# Mutating an antibody Fv against an iron-only hydrogenase system regulator

The binder covered a mostly helical surface of the iron-only hydrogenase system regulator from an Erysipelotrichaceae bacterium. The heavy chain (HC) lay across two helical stretches, and the light chain (LC) sat where the second ran into a loop. All structures and binding effects described here were computed, not measured.

Target sequence: MENLGTINIFIHHPDEDITLNIQKLLTSYASLIIGRLGIPDRESGYNLITAIVKGRIEDITSLSNKLNDLDHVSATPVLTTIDIQ

Starting Fv: VH: QVQLVQSGAEVKKPGASVKVSCETSGYTNKFADISWVRQAPGHGLEWMGWIILGDDYANYAQKLQGRVTMTTDTSTSTAYMELRSLRSDDTAVYYCAREFGGYSWLLYWGQGTLVTVSS VL: DIQMTQSPSSVSASVGDRVTITCRASQGSKNRLAWFQHKPGKAPKLLIYAASSLLSGVPSRFSGSGSGTDFTLTISSLQPEDFATYYCQQPYNQIWTFGQGTRLEIK

Predicted complex (target, then binder):
């Protein structure tokens, strides 16, 4: 019913537009996100953000798919099915 | 069952605006997006943009940037598409569609709304 | 925005024929291509998603294949109700693009 997990967001060539679109998507899905960890490093050619998510699989999948559609972005969900009371 | 019911046909003059509504029911995915697609007579399907239901986050086709605004009203489960500065080549049937499975695969479609732009 | 080019623009075929329609994307993607059937006066109908996944309730004579930039829709044994225009559609960088369509006419 509810899933707990992460979405691991890897940014190959960060720039302002890509970063802004990621921020907008995370904001739009804020009720799904219970934590996040990341160090945006525009100079390394890679940034990693891990979003800790809790919600329906359909909603988590929607977020990860929209992130994956962004150029230079890979988003990988790692999910478990947990009965969380 | 997901249903999308659109507002009725409209006739507009060049330079005017039109706002088409799409009321959704049977909707279970909180973050599913609504796309707007049009078809002018004698032409193929043209994607116009999408919006996340219940949010301001939208993306528009490049050729329509600046003329189109998509909004939602979660209290009525209704999506809106407004097209401004209408031209005769905006005459088309306008569809709303809802994605399936979060990948923007448009499974559920409204019945279409004919917008005629004529002087 | 990517460009989606379908071929042929139209095809005439007889009931029972095998029909193949192709779609080429100007840029490779993550194989999210969809195929739609559109008949006059009706809303478009999704047939295939994720390049090759057949939507439940769609006849098994429809199949999709391909990856990267080149995709095909195949109807293995054409039926009278398959007379329609067919569109491919794919997202890229949050912009979605339809192909120009292929009109399938029954001889």
């Amino acid at each position: 019913m509810e899933n707990l997990g992460t979405i691991n967001i890897f940014i190959h060539h960060p720039d302002e537009d890509i970063t802004l679109n990621i921020q907008k998507l995370l904001t739009s899905y804020a009720s799904l996100i219970i934590g996040r960890l990341g160090i945006p490093d525009r100079e390394s050619g890679y940034n990693l953000i891990t979003a800790i998510v809790k919600g329906r699989i359909e909603d988590i999948t929607s977020l990860s798919n929209k992130l994956n559609d962004l150029d230079h972005v890979s988003a990988t969900p790692v999910l478990t099915t947990i009965d969380i009371q | 069952q997901v249903q999308l019911v659109q507002s009725g046909a409209e006739v507009k003059k060049p330079g005017a605006s039109v706002k088409v509504s799409c009321e959704t029911s049977g909707y279970t995915n909180k973050f599913a997006d609504i796309s707007w697609v049009r078809q002018a007579p004698g032409h193929g399907l043209e994607w116009m943009g999408w919006i996340i239901l219940g949010d301001d986050y939208a993306n528009y086709a490049q050729k329509l940037q600046g003329r189109v605004t998509m909004t939602t009203d979660t209290s009525t489960s209704t999506a809106y598409m407004e097209l401004r500065s209408l031209r005769s080549d905006d005459t088309a049937v306008y569809y709303c569609a809802r994605e399936f499975g979060g990948y923007s695969w448009l499974l559920y479609w409204g019945q279409g709304t004919l917008v005629t732009v004529s002087s | 925005d990517i460009q989606m080019t379908q071929s042929p623009s139209s095809v005439s075929a007889s009931v029972g024929d095998r029909v193949t329609i192709t779609c080429r994307a100007s840029q490779g993607s993550k194989n999210r291509l969809a195929w739609f059937q559109h008949k006059p006066g009706k809303a478009p109908k999704l047939l295939i998603y994720a390049a090759s996944s057949l939507l439940s309730g769609v006849p098994s004579r429809f199949s999709g294949s391909g990856s990267g930039t080149d995709f095909t829709l195949t109807i293995s044994s054409l039926q009278p109700e398959d007379f329609a225009t067919y569109y491919c559609q794919q997202p890229y960088n949050q912009i979605w693009t339809f192909g120009q369509g292929t009109r399938l006419e029954i001889k």

Numbering runs sequentially along each chain, not by an antibody scheme. Binder residues carry HC or LC, and unprefixed residues are the target's.

## Candidate 1: HC F31V

HC Phe31, in CDR-H1, packed against Tyr29 and Asp59. Probably, F31V left the binder binding less tightly than the starting design, which remained the lead. No reliable pose emerged. Valine may have been too short to span the space that the ring had filled.

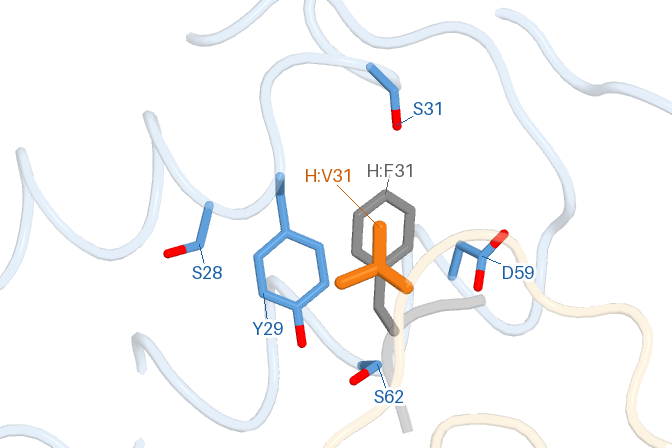
HC F31V beside Tyr29, Ser31 and Asp59, with the old side chain in gray, the new one in orange and target residues in blue. Throughout, dashed lines are the polar contacts of just the one model drawn; the discussion ignores those that don't recur across predictions.

## Candidate 2: LC S53T

LC Ser53, in CDR-L2, had no lasting contact with the target. With S53T, the binder was expected to bind more tightly, and it became the current lead.

The threonine made no stable contact either. Elsewhere, HC Ile52 gained packing on Tyr29 and LC Tyr92 a hydrogen bond to Asp71, while LC Arg32 lost its packing on Asn68 and CDR-L3 lost some backbone bonding to Asp69. These shifts did not clearly explain the gain.

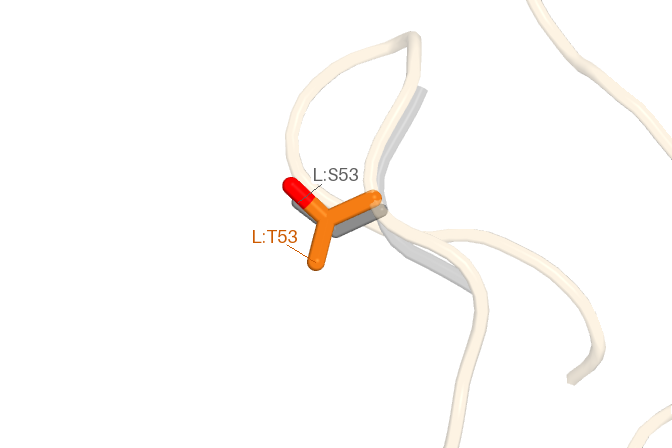
LC S53T, with no target residue close enough to draw.

## Candidate 3: HC I52V and LC N93K

HC Ile52, in CDR-H2, rested on Tyr29 and Lys66. LC Asn93, in CDR-L3, packed on Asp71 and hydrogen-bonded to the backbones of Asp69 and Asp71. Following these mutations, the binder was predicted to bind far less tightly than the current lead.

The complex could not be modelled with confidence. Valine may have reduced the packing, or lysine may have disrupted the close polar fit, but neither was tried alone.

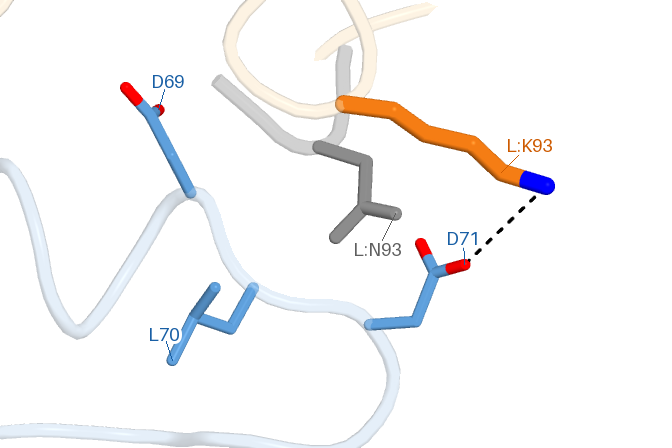
LC N93K beside Asp69, Leu70 and Asp71.

## Candidate 4: LC Y92R

LC Tyr92, in CDR-L3, hydrogen-bonded to Asp71. Following Y92R, the modelled complex was less stable, and the mutation was not kept.

Arginine formed a salt bridge with Asp71, HC Glu99 formed one with Lys66, and CDR-L3 regained backbone bonds to Asp69. However, LC Arg32 lost packing on Asn65, and LC Gln94 lost its bond to the Lys66 backbone. In this background, the new charge pairs apparently did not offset the rearrangement.

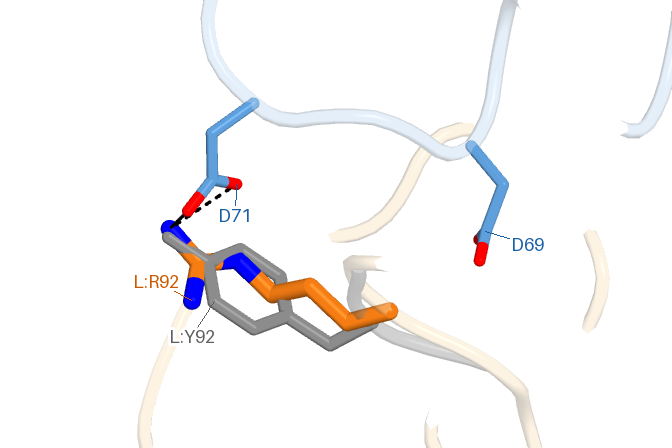
LC Y92R near Asp69 and Asp71.

## Candidate 5: HC Y57L

HC Tyr57, in CDR-H2, lay against Lys24 and Leu25. The predicted affinity of the Y57L variant came out far behind that of the current lead. No credible pose was found. A broad ring probably covered the leucine and the aliphatic stem of the lysine in a way that a smaller, branched side chain could not.

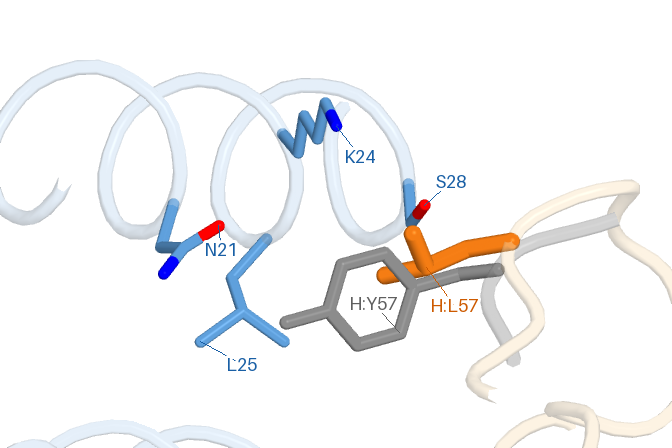
HC Y57L beside Asn21, Lys24, Leu25 and Ser28.

## Candidate 6: HC F31Y

In the current lead, HC Phe31 packed on Tyr29 and Asp59, and its backbone bonded to Ser62. The F31Y variant was predicted to engage the target less strongly and was set aside.

Tyrosine kept the packing and added a hydrogen bond to Ser31, but the Ser62 bond disappeared. Accommodating the hydroxyl may have carried a cost that the new bond did not repay.

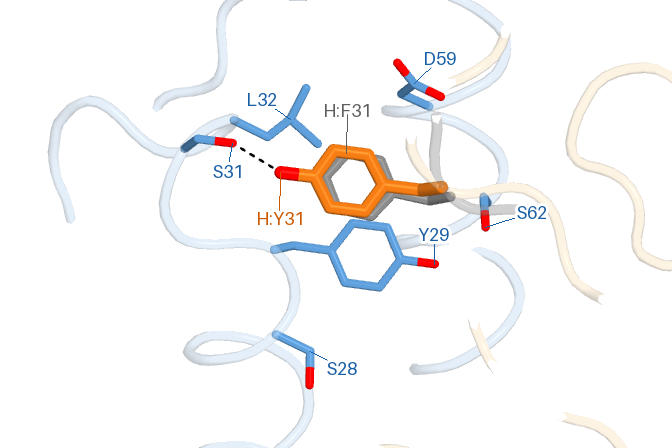
HC F31Y among Tyr29, Ser31, Asp59 and Ser62.

## Candidate 7: HC F31Y and HC Y103S

The same HC Phe31 mutation was paired with one at HC Tyr103, a CDR-H3 residue that packed on Thr61. Probably, the pair left the binder binding about as tightly as the current lead, which stayed in place.

HC Tyr31 kept its packing and bonded to both Ser31 and, through its backbone, Ser62. HC Ser103 only grazed Asn65, and LC Arg32 lost its packing there. Compared with F31Y alone, Y103S seemed to compensate, perhaps by letting CDR-H1 keep the Ser62 bond.

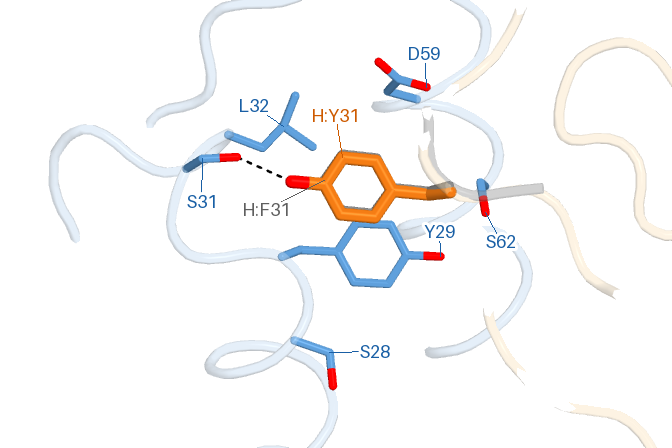
HC F31Y in the double mutant, near Tyr29, Ser31, Asp59 and Ser62.

## Candidate 8: HC K30P and HC D55S

HC Lys30, in CDR-H1, bonded to Ser31 and, through its backbone, to Asp59. HC Asp55, in CDR-H2, packed on and bonded to Ser28. With K30P and D55S, the binder was expected to bind about as tightly, so the lead was unchanged.

Proline, which has no backbone NH, barely reached Asp59, while serine kept the Ser28 bond. HC Asn29 gained a bond to Asp59, HC Tyr57 gained one to Asn21, and HC Tyr103 replaced LC Arg32 in packing on Asn65. Gains and losses plausibly cancelled.

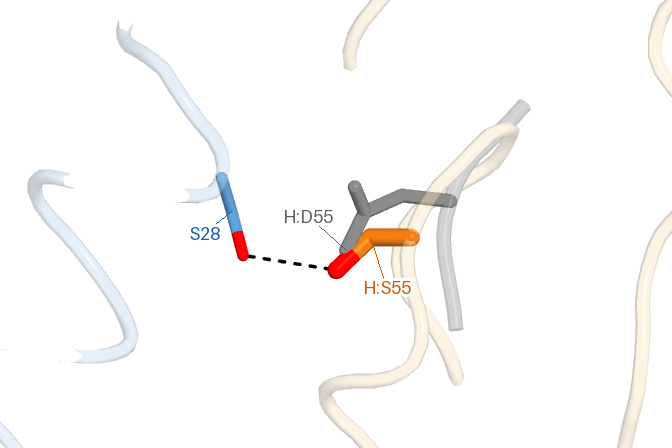
HC D55S beside Ser28.

## Candidate 9: HC D55S and LC Q94L

HC Asp55, the partner of Ser28, was mutated again, now with LC Gln94, which packed on Asp69 and Leu70 and bonded to the Lys66 backbone. Following these mutations, the binder was predicted to bind more tightly, and both entered the current lead.

HC Ser55 held the Ser28 bond, and HC Tyr57 again reached Asn21. LC Leu94 packed on Lys66 and Leu70, and its backbone and that of LC Asn93 bonded to Asp69. Leucine plausibly suited this partly nonpolar spot better than an amide, although neither mutation was isolated.

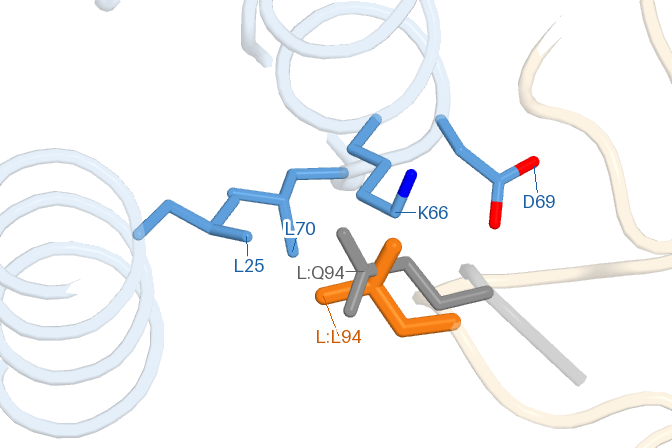
LC Q94L among Leu25, Lys66, Asp69 and Leu70.

## Candidate 10: HC I52L and LC Y92R

HC Ile52 packed on Tyr29 and Lys66, while LC Tyr92 packed on and bonded to Asp71. Following I52L and Y92R, the computed complex was more stable, and this candidate became the current lead.

HC Leu52 retained only the Tyr29 packing, and HC Ser55 lost its Ser28 bond. LC Arg92 formed a salt bridge with Asp71, to which LC Asn93 added a hydrogen bond. Since Y92R alone had fared worse in an earlier lead, the gain may have come from I52L or depended on the changed surroundings.

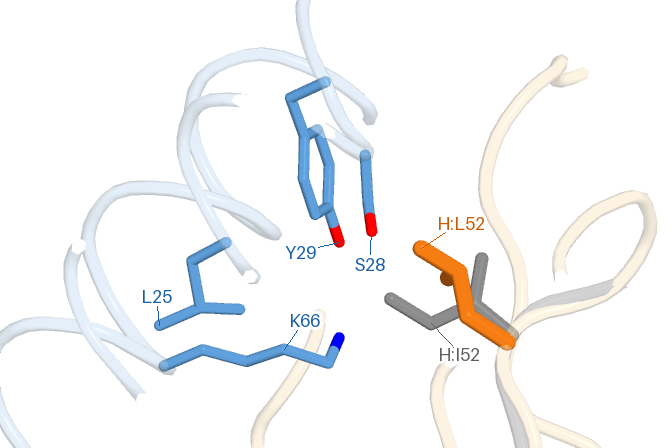
HC I52L near Leu25, Ser28, Tyr29 and Lys66.

## Candidate 11: HC D33Q and LC P91Y

HC Asp33, in CDR-H1, formed a salt bridge with Lys66, and LC Pro91, in CDR-L3, packed on Asp69. The predicted affinity of this variant came out behind that of the current lead.

Glutamine merely packed on Lys66, and tyrosine still touched Asp69. Losing the charge pair was a plausible cause, but so was losing the proline's constraint on its loop.

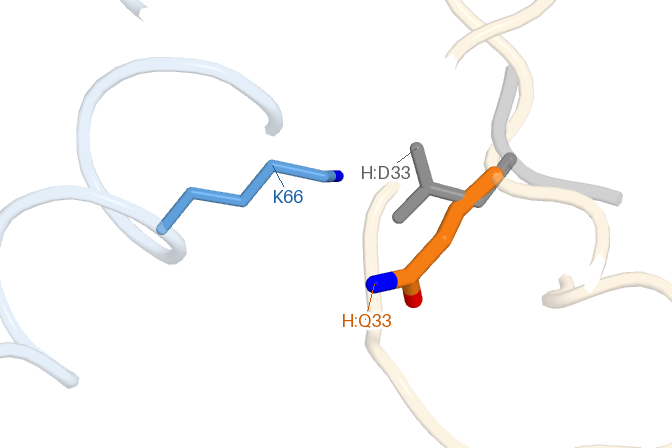
HC D33Q beside Lys66.

## Candidate 12: HC N29S

HC Asn29, in CDR-H1, rested against Glu58. The N29S variant engaged the target about as strongly as the current lead in the prediction, and was not adopted.

Serine hydrogen-bonded to Asp59, while the backbones of HC Lys30 and HC Phe31 stopped doing so. The carboxylate seemed simply to have exchanged partners.

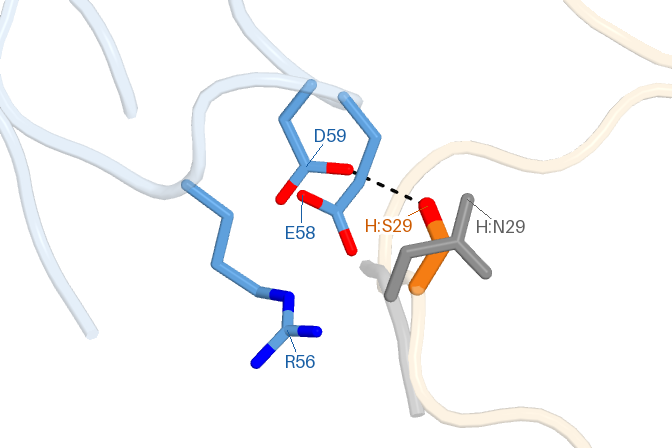
HC N29S near Arg56, Glu58 and Asp59.

## Candidate 13: HC N29Y

HC Asn29, still lying on Glu58, was next replaced by tyrosine. Probably, N29Y left the binder binding about as tightly, and the lead did not change. The ring packed on Glu58 as asparagine had. Tolerance of both small and large side chains suggested a permissive edge position.

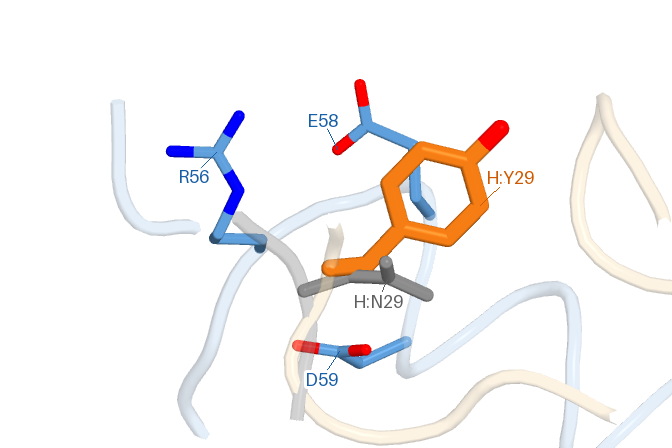
HC N29Y near Arg56, Glu58 and Asp59.

## Candidate 14: HC G102S and LC L94I

HC Gly102, in CDR-H3, lightly brushed Ser62, Asn65 and Lys66. LC Leu94 by now packed on Asn21, Leu25, Lys66, Asp69 and Leu70, with a backbone bond to Asp69. With G102S and L94I, the binder was expected to bind far less tightly than the current lead.

No dependable pose resulted. Serine may have crowded the helix, or isoleucine's branch next to the backbone may have fitted the leucine's pocket poorly. The two effects could not be separated.

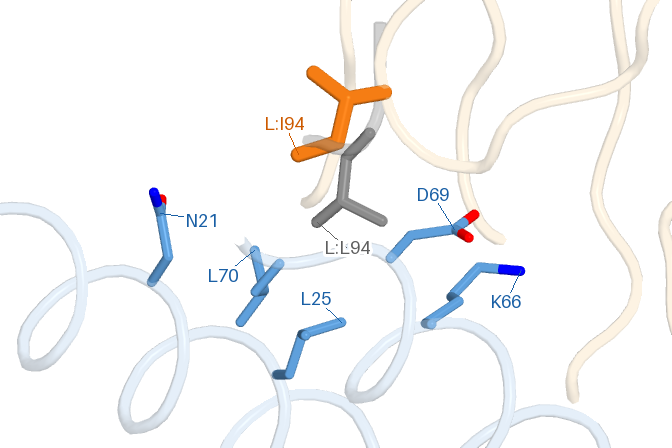
LC L94I among Asn21, Leu25, Lys66, Asp69 and Leu70.

## Candidate 15: HC G101K and LC A51V

The backbone of HC Gly101, in CDR-H3, bonded to Asn65, whereas LC Ala51, in CDR-L2, had no persistent target contact. Following these mutations, the binder was predicted to bind about as tightly as the current lead, which was retained.

The Asn65 bond vanished, lysine only skimmed Glu58 and Thr61, and valine stayed clear of the target. That backbone bond therefore appeared dispensable here.

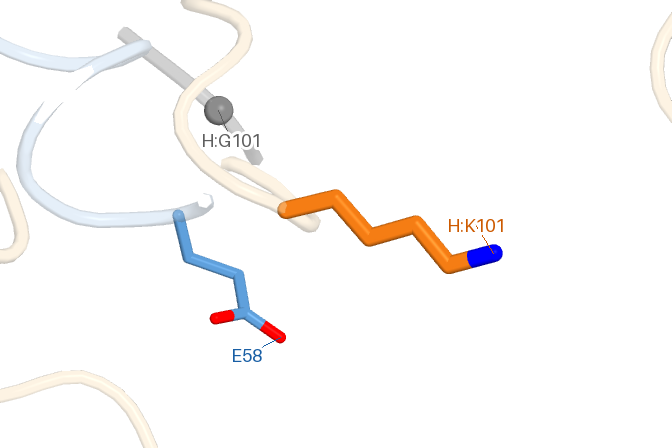
HC G101K near Glu58.

## Candidate 16: HC G101K and LC P91L

HC Gly101, bonded to Asn65, was again mutated, this time with LC Pro91, which lay on Asp69. Following G101K and P91L, the modelled complex was less stable than that of the current lead.

Lysine scarcely reached Glu58. LC Leu91 kept the Asp69 packing, but LC Leu94 lost contact with Asn21. G101K had been tolerated with another partner, and both candidates lacking LC Pro91 had fared worse. This suggested, without proving, that the proline helped shape CDR-L3.

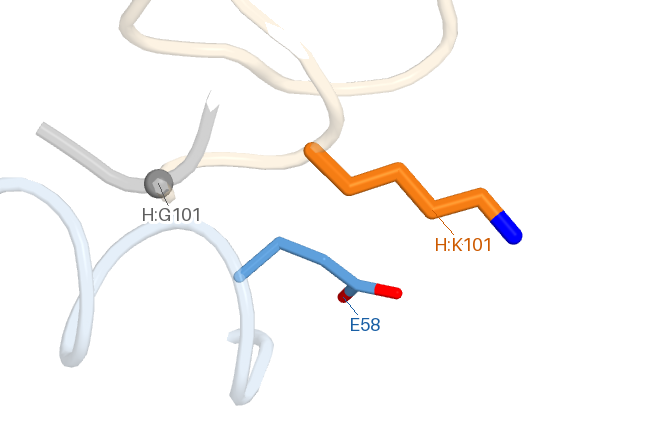
HC G101K near Glu58, with the old binder laid onto the new pose.

## The resulting design and the target's preferences

Candidate 10 was the best overall, carrying HC I52L and D55S with LC S53T, Y92R and Q94L. It was predicted to bind far better than the starting design, with moderate confidence in the modelled interface.

Final Fv: VH: QVQLVQSGAEVKKPGASVKVSCETSGYTNKFADISWVRQAPGHGLEWMGWILLGSDYANYAQKLQGRVTMTTDTSTSTAYMELRSLRSDDTAVYYCAREFGGYSWLLYWGQGTLVTVSS VL: DIQMTQSPSSVSASVGDRVTITCRASQGSKNRLAWFQHKPGKAPKLLIYAASTLLSGVPSRFSGSGSGTDFTLTISSLQPEDFATYYCQQPRNLIWTFGQGTRLEIK

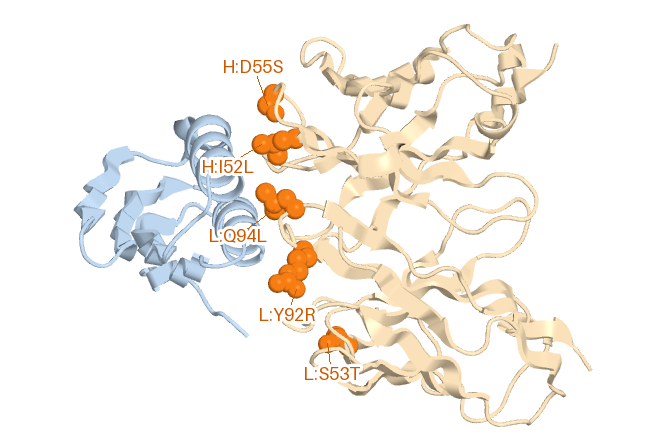
The final complex, with the target in pale blue, the binder in pale orange and the side chains that differ from the start as orange spheres.

On the first helix, the predictions favored aromatic cover: HC Phe31 against Tyr29 and Leu32, and HC Tyr57 over Lys24 and Leu25, with HC Leu52 adding packing on Tyr29. They also favored leucine at LC 94, nestled among Leu25, Lys66 and Leu70.

Around these contacts, the best design matched the target's charges, with HC Asp33 against Lys66, LC Arg32 against Asp69 and, in the right background, LC Arg92 against Asp71. LC Asn93 supplied a compact amide for bonding to the loop around Asp71. HC 29 accepted varied side chains without predicted benefit.

The predictions argued most directly against replacing the rings at HC 31 or HC 57 with smaller aliphatic groups. On evidence from paired mutations only, they also discouraged neutralizing HC Asp33, replacing LC Pro91 or LC Asn93, shortening HC 52, enlarging HC Gly102 and putting isoleucine at LC 94.